Student: One threonine on a target helix is touched by several residues of this nanobody at once. The target is a DUF1488 domain-containing protein: MNDEVRWRDDIASVIFPVRGHGAICAVHRGAFRTLIGAEPSPEDCLGHFRRFEAAFREAASAKIARKGISVGTSLHLTSRDVTRKLLEDHQIANGEES

The starting nanobody, numbered sequentially along its chain, is: QVQLQESGGGLVQAGGSLRLSCAASEHKRILLNVGWFRQAPGKEREFVAAIQLLMNFPYYADSVKGRFTISRDNAKRTQYLQMSSLKPEDTAVYYCAARDIEKQDDGGPGDYYWGQGTQVTVSS

The two are predicted to dock like this:
Amino acid sequence: MNDEVRWRDDIASVIFPVRGHGAICAVHRGAFRTLIGAEPSPEDCLGHFRRFEAAFREAASAKIARKGISVGTSLHLTSRDVTRKLLEDHQIANGEES
Amino acid sequence: QVQLQESGGGLVQAGGSLRLSCAASEHKRILLNVGWFRQAPGKEREFVAAIQLLMNFPYYADSVKGRFTISRDNAKRTQYLQMSSLKPEDTAVYYCAARDIEKQDDGGPGDYYWGQGTQVTVSS
């Protein structure tokens, strides 16, 4: 049972296991740069992930469903994957057009 | 097209405070983040502070953390930078910045709308 969220320097990404999927999800430093609006350190990336962990995990689940990603296949999240999910939640809650 | 206009710059003594404002024109874009950058003579433009609007969470450069506060009034399409405990090294042209959600690019530094800049000069 490895729930470890960690930084992998070789791929410049935060990685986390996707529960029930048998594989990992990676979020590249570039996605954090986009989301934060500034050049982040590895520590900044981990901190941002942990603070908004539910959003990242929900985005991963949504991407798996949308793309039909097979059990056991690892995936990457982009800033667009995260913001797509967040924007959908805002539009549903507010009834506003995108 | 988003047009940004800064105000509030000026001359202030060390230890003083200033509040910068940046208003955006009426537009139909969904902004991803808004913020402030600055550029001192002979240096590259550097990040100061930003708010990611979907997560409603501010970020600060280490050099200003604890002294500057960014805030946003979404109804007025205006962000503010409250600067306190100012130091001579804060002297720079301050630029308001905003990024359209449609302009996300994880491979690069991003494509921003920029204001024209406002001078902040902190004397000793």

Tutor: That is the target's Thr34, contacted from CDR1 and CDR3. All structures here are predictions, and effects on binding are computed from them, not measured.

Student: What about swapping the binder's Met55 to Gln? This CDR2 residue rests against the target's Phe52 and Leu86.

Tutor: The swap is expected to enhance affinity, and the mutant becomes the running best. Gln keeps both contacts, and the binder's Asn33 gains a hydrogen bond to the target's Leu35 backbone. A similarly long but polar side chain may suit this spot.

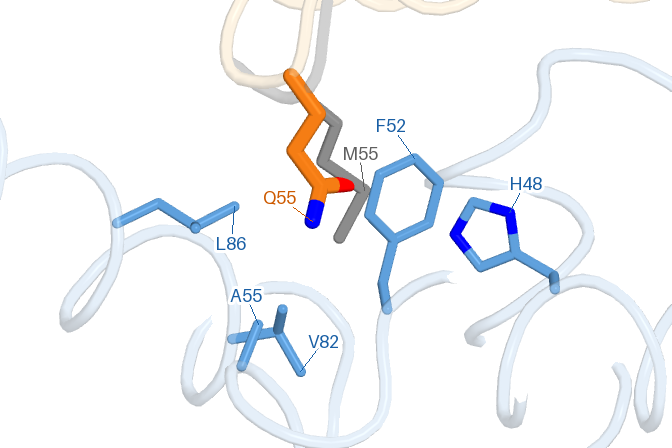
Met55 to Gln near the target's His48, Phe52 and Leu86, with the old side chain gray, the new one orange and target residues blue. In every panel, a dashed line is a polar contact in that particular model; the text follows the consensus of the predictions, so the two can differ.

Student: And Asp111 to Tyr, in CDR3, where Asp has no steady target contact?

Tutor: The modelled interaction gets stronger, so Tyr111 is carried forward. It lies against the target's Gly37 and hydrogen-bonds to its backbone. Glycine has no side chain, which probably lets the ring come close.

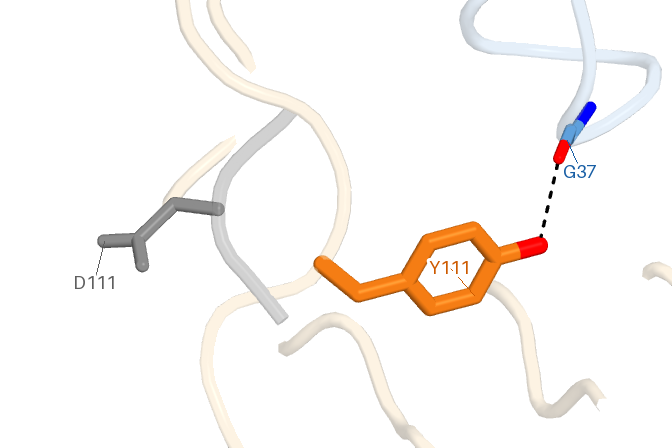
Asp111 to Tyr beside the target's Gly37.

Student: How does Phe57 to Tyr fare? This CDR2 ring touches the target's Ile36, His48, Arg51 and Phe52.

Tutor: Predicted affinity hardly moves, and Phe stays. Tyr touches the same residues, so the hydroxyl seems to add little.

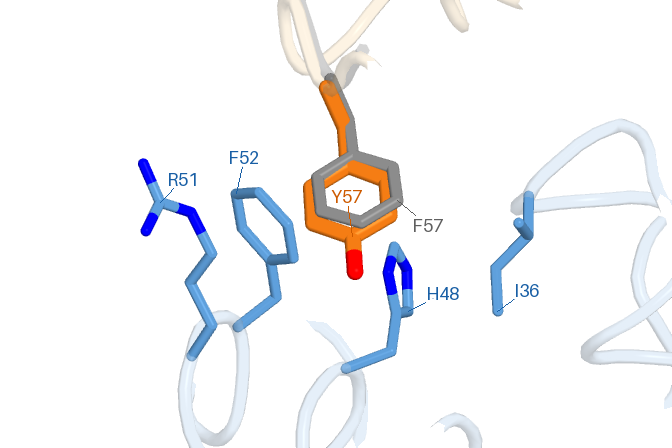
Phe57 to Tyr among the target's Ile36, His48, Arg51 and Phe52.

Student: What about Ile101 to Gln, in CDR3? Ile sits against the target's Thr83 and Leu87.

Tutor: That is expected to reduce affinity sharply, so Ile stays. Gln keeps Leu87 and makes a backbone hydrogen bond to the target's Arg80, but loses Thr83. A polar amide probably suits this largely nonpolar patch poorly.

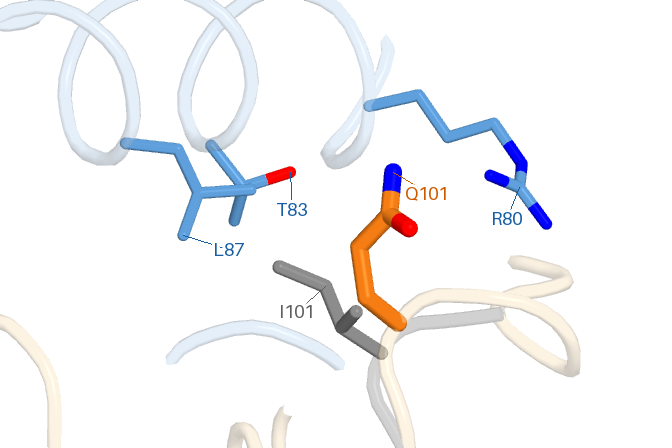
Ile101 to Gln near the target's Arg80, Thr83 and Leu87.

Student: Suppose Gln52 to Asn, Phe57 to Tyr and Gly110 to Leu come together. CDR2's Gln52 touches the target's Leu35 and hydrogen-bonds to its backbone, Phe57 sits as before, and CDR3's Gly110 has no steady partner.

Tutor: The modelled interaction strengthens, making this the running best. Asn52 keeps the backbone bond, Tyr57 hydrogen-bonds to the target's Arg51, and Leu110 covers its Arg33, Gly37, Ala38 and Glu39. Tyr57 alone changes little, but no single swap can take the credit.

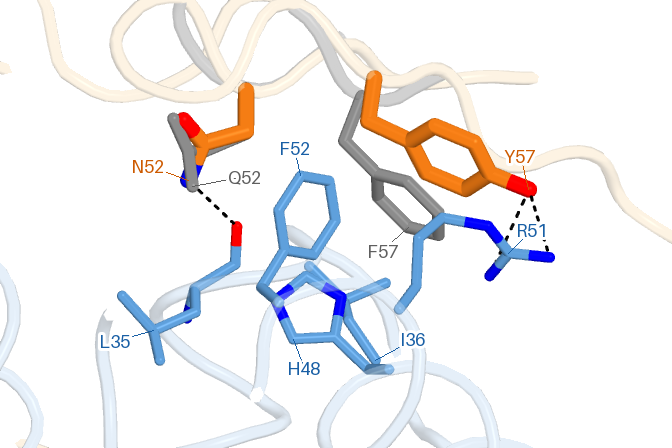
Phe57 to Tyr and Gln52 to Asn, with the target's Leu35, Ile36, His48, Arg51 and Phe52.

Student: And Lys103 to Gln, in CDR3, where Lys makes no lasting target contact?

Tutor: The computed interaction is much the same, and Lys stays. Gln finds no partner either, so the charge seems unimportant.

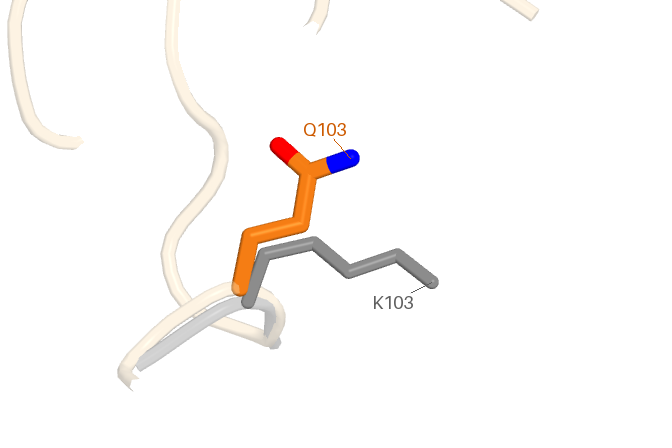
Lys103 to Gln, with no target residue near enough to draw.

Student: What happens with Ile101 to Val? Ile now touches the target's Thr83.

Tutor: Little change in affinity is expected, and Ile is kept. Val only grazes the target's Arg80 and Leu87. Given the Gln result, nonpolar character may matter more here than reach.

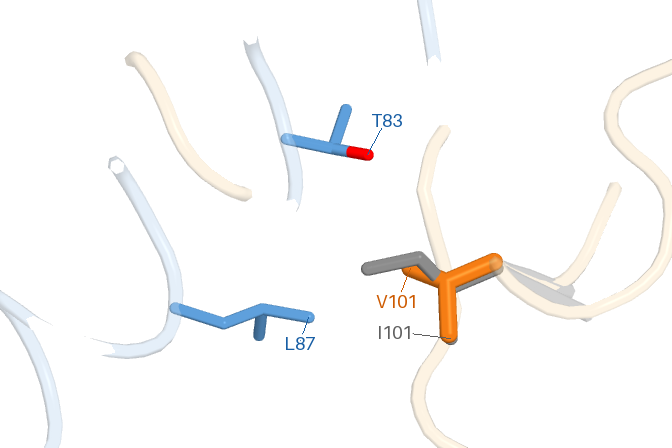
Ile101 to Val beside the target's Thr83 and Leu87.

Student: And Arg99 to Leu? This CDR3 arginine leans on the target's Thr34.

Tutor: Modelled binding holds about level, so the running best is unchanged. Leu only brushes Thr34, suggesting that Arg's contact contributes little.

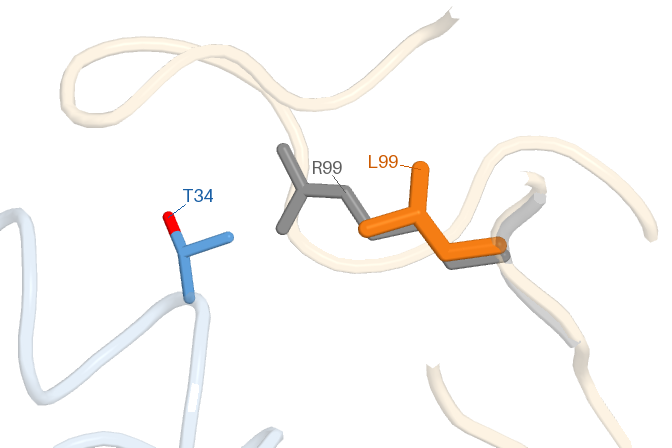
Arg99 to Leu beside the target's Thr34.

Student: Take Asn52 to Tyr, Gln104 to Asp and Gly107 to Glu. Asn52 bonds to the target's Leu35 backbone. In CDR3, Gln104 touches the target's Thr34 and hydrogen-bonds to its Ser79, Arg80 and Thr83, while Gly107 skims its Arg33.

Tutor: Together they are expected to reduce affinity, and none is kept. Tyr52 reaches the target's Thr83 and Leu86 but loses the backbone bond. Asp104 retains Ser79 and Arg80 but loses Thr34 and Thr83, and Glu107 hardly meets the target. Asp may be too short, though the effects cannot be separated.

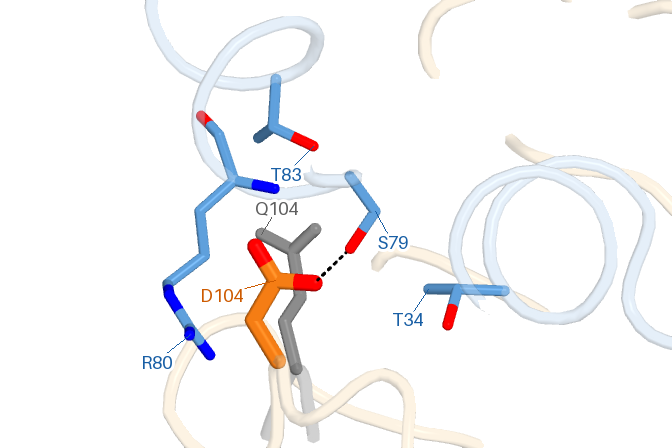
Gln104 to Asp near the target's Thr34, Ser79, Arg80 and Thr83.

Student: What about Tyr59 to Trp, in CDR2? Tyr touches the target's Ile36 and Ala38 and hydrogen-bonds to its Asp44.

Tutor: Predicted affinity is about the same, and Tyr stays. Trp lies against Ile36 and Asp44 without the hydrogen bond, so its larger ring may compensate, or the bond may matter little.

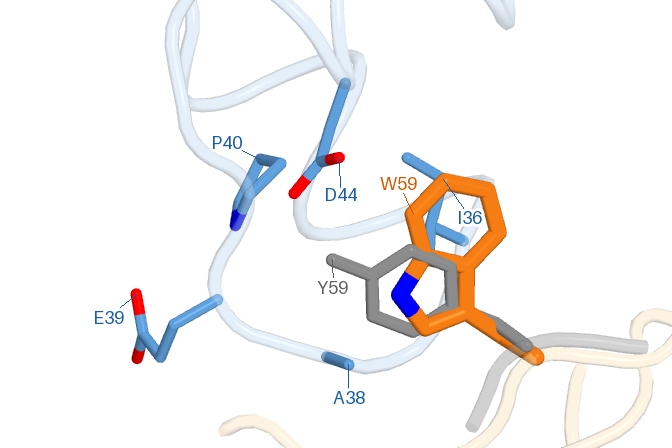
Tyr59 to Trp near the target's Ile36, Ala38 and Asp44.

Student: How about Pro58 to Thr, Arg99 to Leu and Ile101 to Val together? CDR2's Pro58 has no steady contact, while Arg99 and Ile101 touch the target's Thr34 and Thr83, respectively.

Tutor: This mutant is expected to enhance affinity and becomes the running best. Thr58 has no steady partner, Leu99 grazes Thr34, and Val101 meets the target's Leu87. The binder's Tyr57 gains the target's Ile36 and His48. Leu99 and Val101 are each neutral alone, so replacing the rigid proline may let CDR2 settle, but that swap is never tested separately.

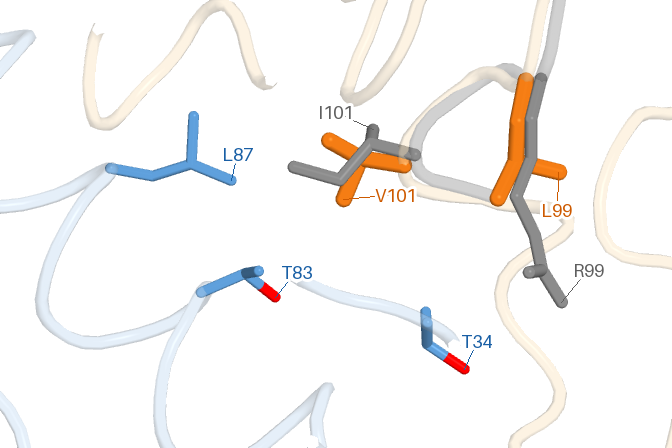
Ile101 to Val and Arg99 to Leu, with the target's Thr34, Thr83 and Leu87.

Student: Consider Leu54 to Val, Tyr59 to Phe and Tyr111 to Pro. CDR2's Leu54 touches the target's Thr83, Leu86 and Leu87, while the tyrosines hydrogen-bond to its Asp44 and Gly37, respectively.

Tutor: The modelled interaction gets weaker, and the running best stands. Val54 loses Thr83, Phe59 keeps its packing without the hydrogen bond, and Pro111 has no steady contact. Losing Tyr111 is a plausible cause, given its earlier benefit, but the others may contribute.

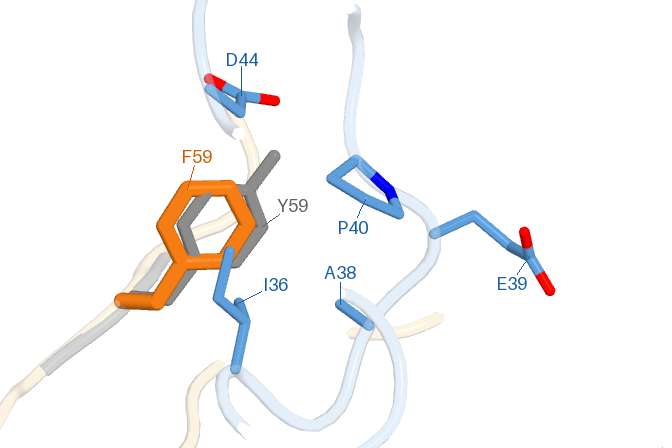
Tyr59 to Phe near the target's Ile36, Ala38 and Asp44.

Student: And Tyr57 to Phe? Tyr now touches the target's Ile36, His48, Arg51 and Phe52.

Tutor: No real shift in affinity is predicted, and Tyr remains. Phe keeps those contacts, again suggesting that either ring serves.

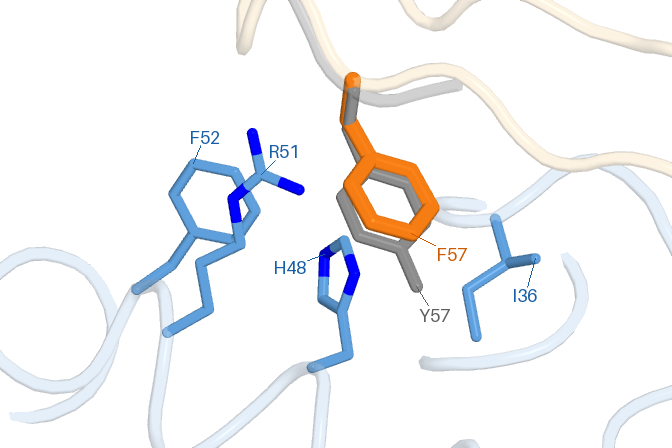
Tyr57 to Phe among the target's Ile36, His48, Arg51 and Phe52.

Student: What of Leu110 to Gly? Leu covers the target's Arg33, Gly37 and Ala38.

Tutor: The modelled interaction is essentially unchanged, and Leu is retained. Gly loses those contacts, so they apparently add little in this design.

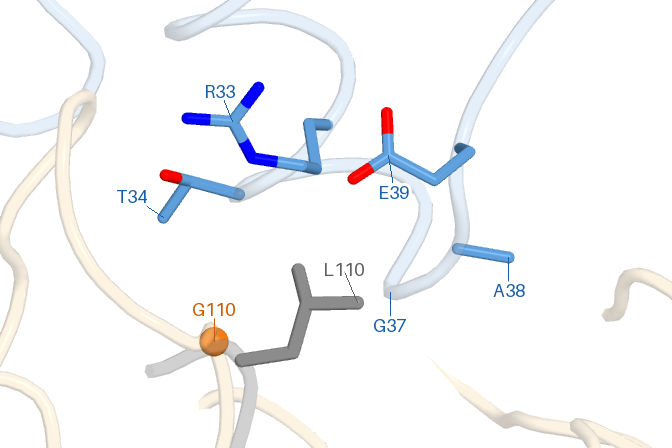
Leu110 to Gly near the target's Arg33, Gly37 and Ala38.

Student: Then take Leu32 to Pro, Tyr59 to Asn and Asp106 to Gln. CDR1's Leu32 touches the target's Thr83, and Tyr59 its Ile36, Ala38 and Asp44. CDR3's Asp106 sits against the target's Gly30 and Ala31 and hydrogen-bonds to its Arg33, Thr34 and Ser79.

Tutor: The modelled interaction gets far weaker, so all are dropped. Pro32 and Gln106 have no steady contacts, and Asn59 keeps only Ile36. Losing Asp106's hydrogen-bond network is a likely cause, though proline could also distort CDR1 and Asn lacks the ring.

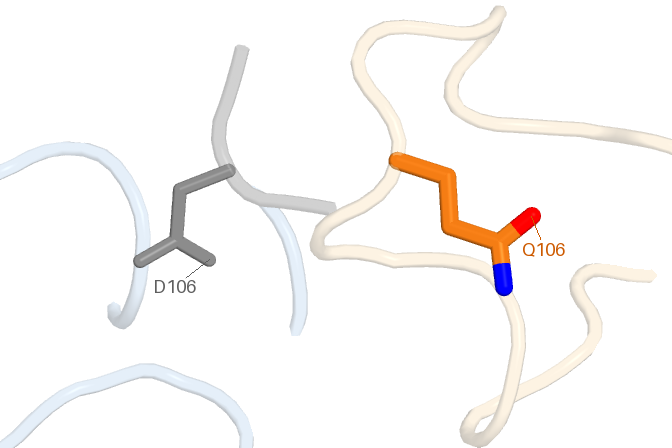
Asp106 to Gln, with the old binder overlaid on the new pose and no target residue near enough to draw.

Student: And Asp105 to Ala, in CDR3? Asp just skims the target's Arg33 and Thr34.

Tutor: Expected affinity stays about level, and Asp is kept. Ala still grazes Thr34, so this acid seems dispensable.

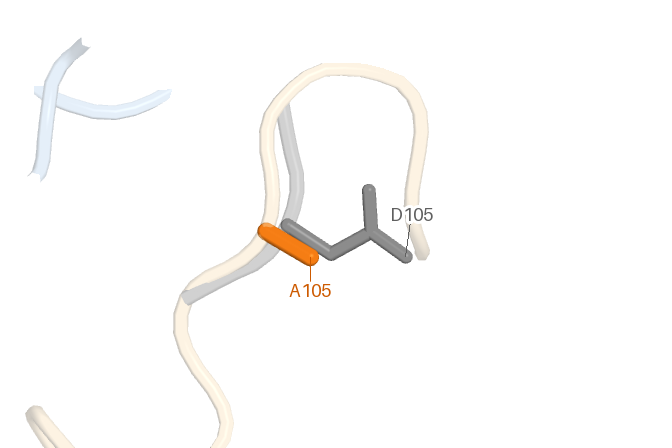
Asp105 to Ala, with no target residue near enough to draw.

Student: Which design is best overall?

Tutor: The one carrying Asn52, Gln55, Tyr57, Thr58, Leu99, Val101, Leu110 and Tyr111. Its interface is confidently predicted, with Gln55 now hydrogen-bonding to the target's His48, and its modelled interaction is far stronger than at the start: QVQLQESGGGLVQAGGSLRLSCAASEHKRILLNVGWFRQAPGKEREFVAAINLLQNYTYYADSVKGRFTISRDNAKRTQYLQMSSLKPEDTAVYYCAALDVEKQDDGGPLYYYWGQGTQVTVSS

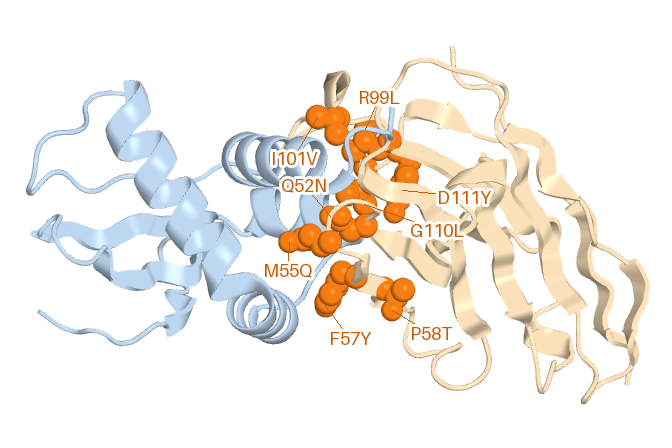
The final complex, with the target pale blue, the binder pale orange and side chains that differ from the start as orange spheres.

Student: So what does this target want from a binder?

Tutor: The predictions favor Gln over Met at binder position 55, beside the target's His48, Phe52 and Leu86, and Tyr at 111, against its Gly37 backbone. They favor nonpolar Ile or Val at 101, near the target's Thr83 and Leu87. Phe and Tyr serve equally at 57, as do Tyr and Trp at 59.

On evidence from combined swaps only, they favor keeping Asp106 and Gln104 hydrogen-bonded around the target's Thr34 and Ser79, Asn52 on its Leu35 backbone, Leu54 against its helix, and perhaps Thr58. Binder positions 99, 103, 105 and 110 tolerate the swaps tried.

Avoid Gln at 101, and be wary of combinations that strip the hydrogen bonds of binder residues 104, 106 or 111.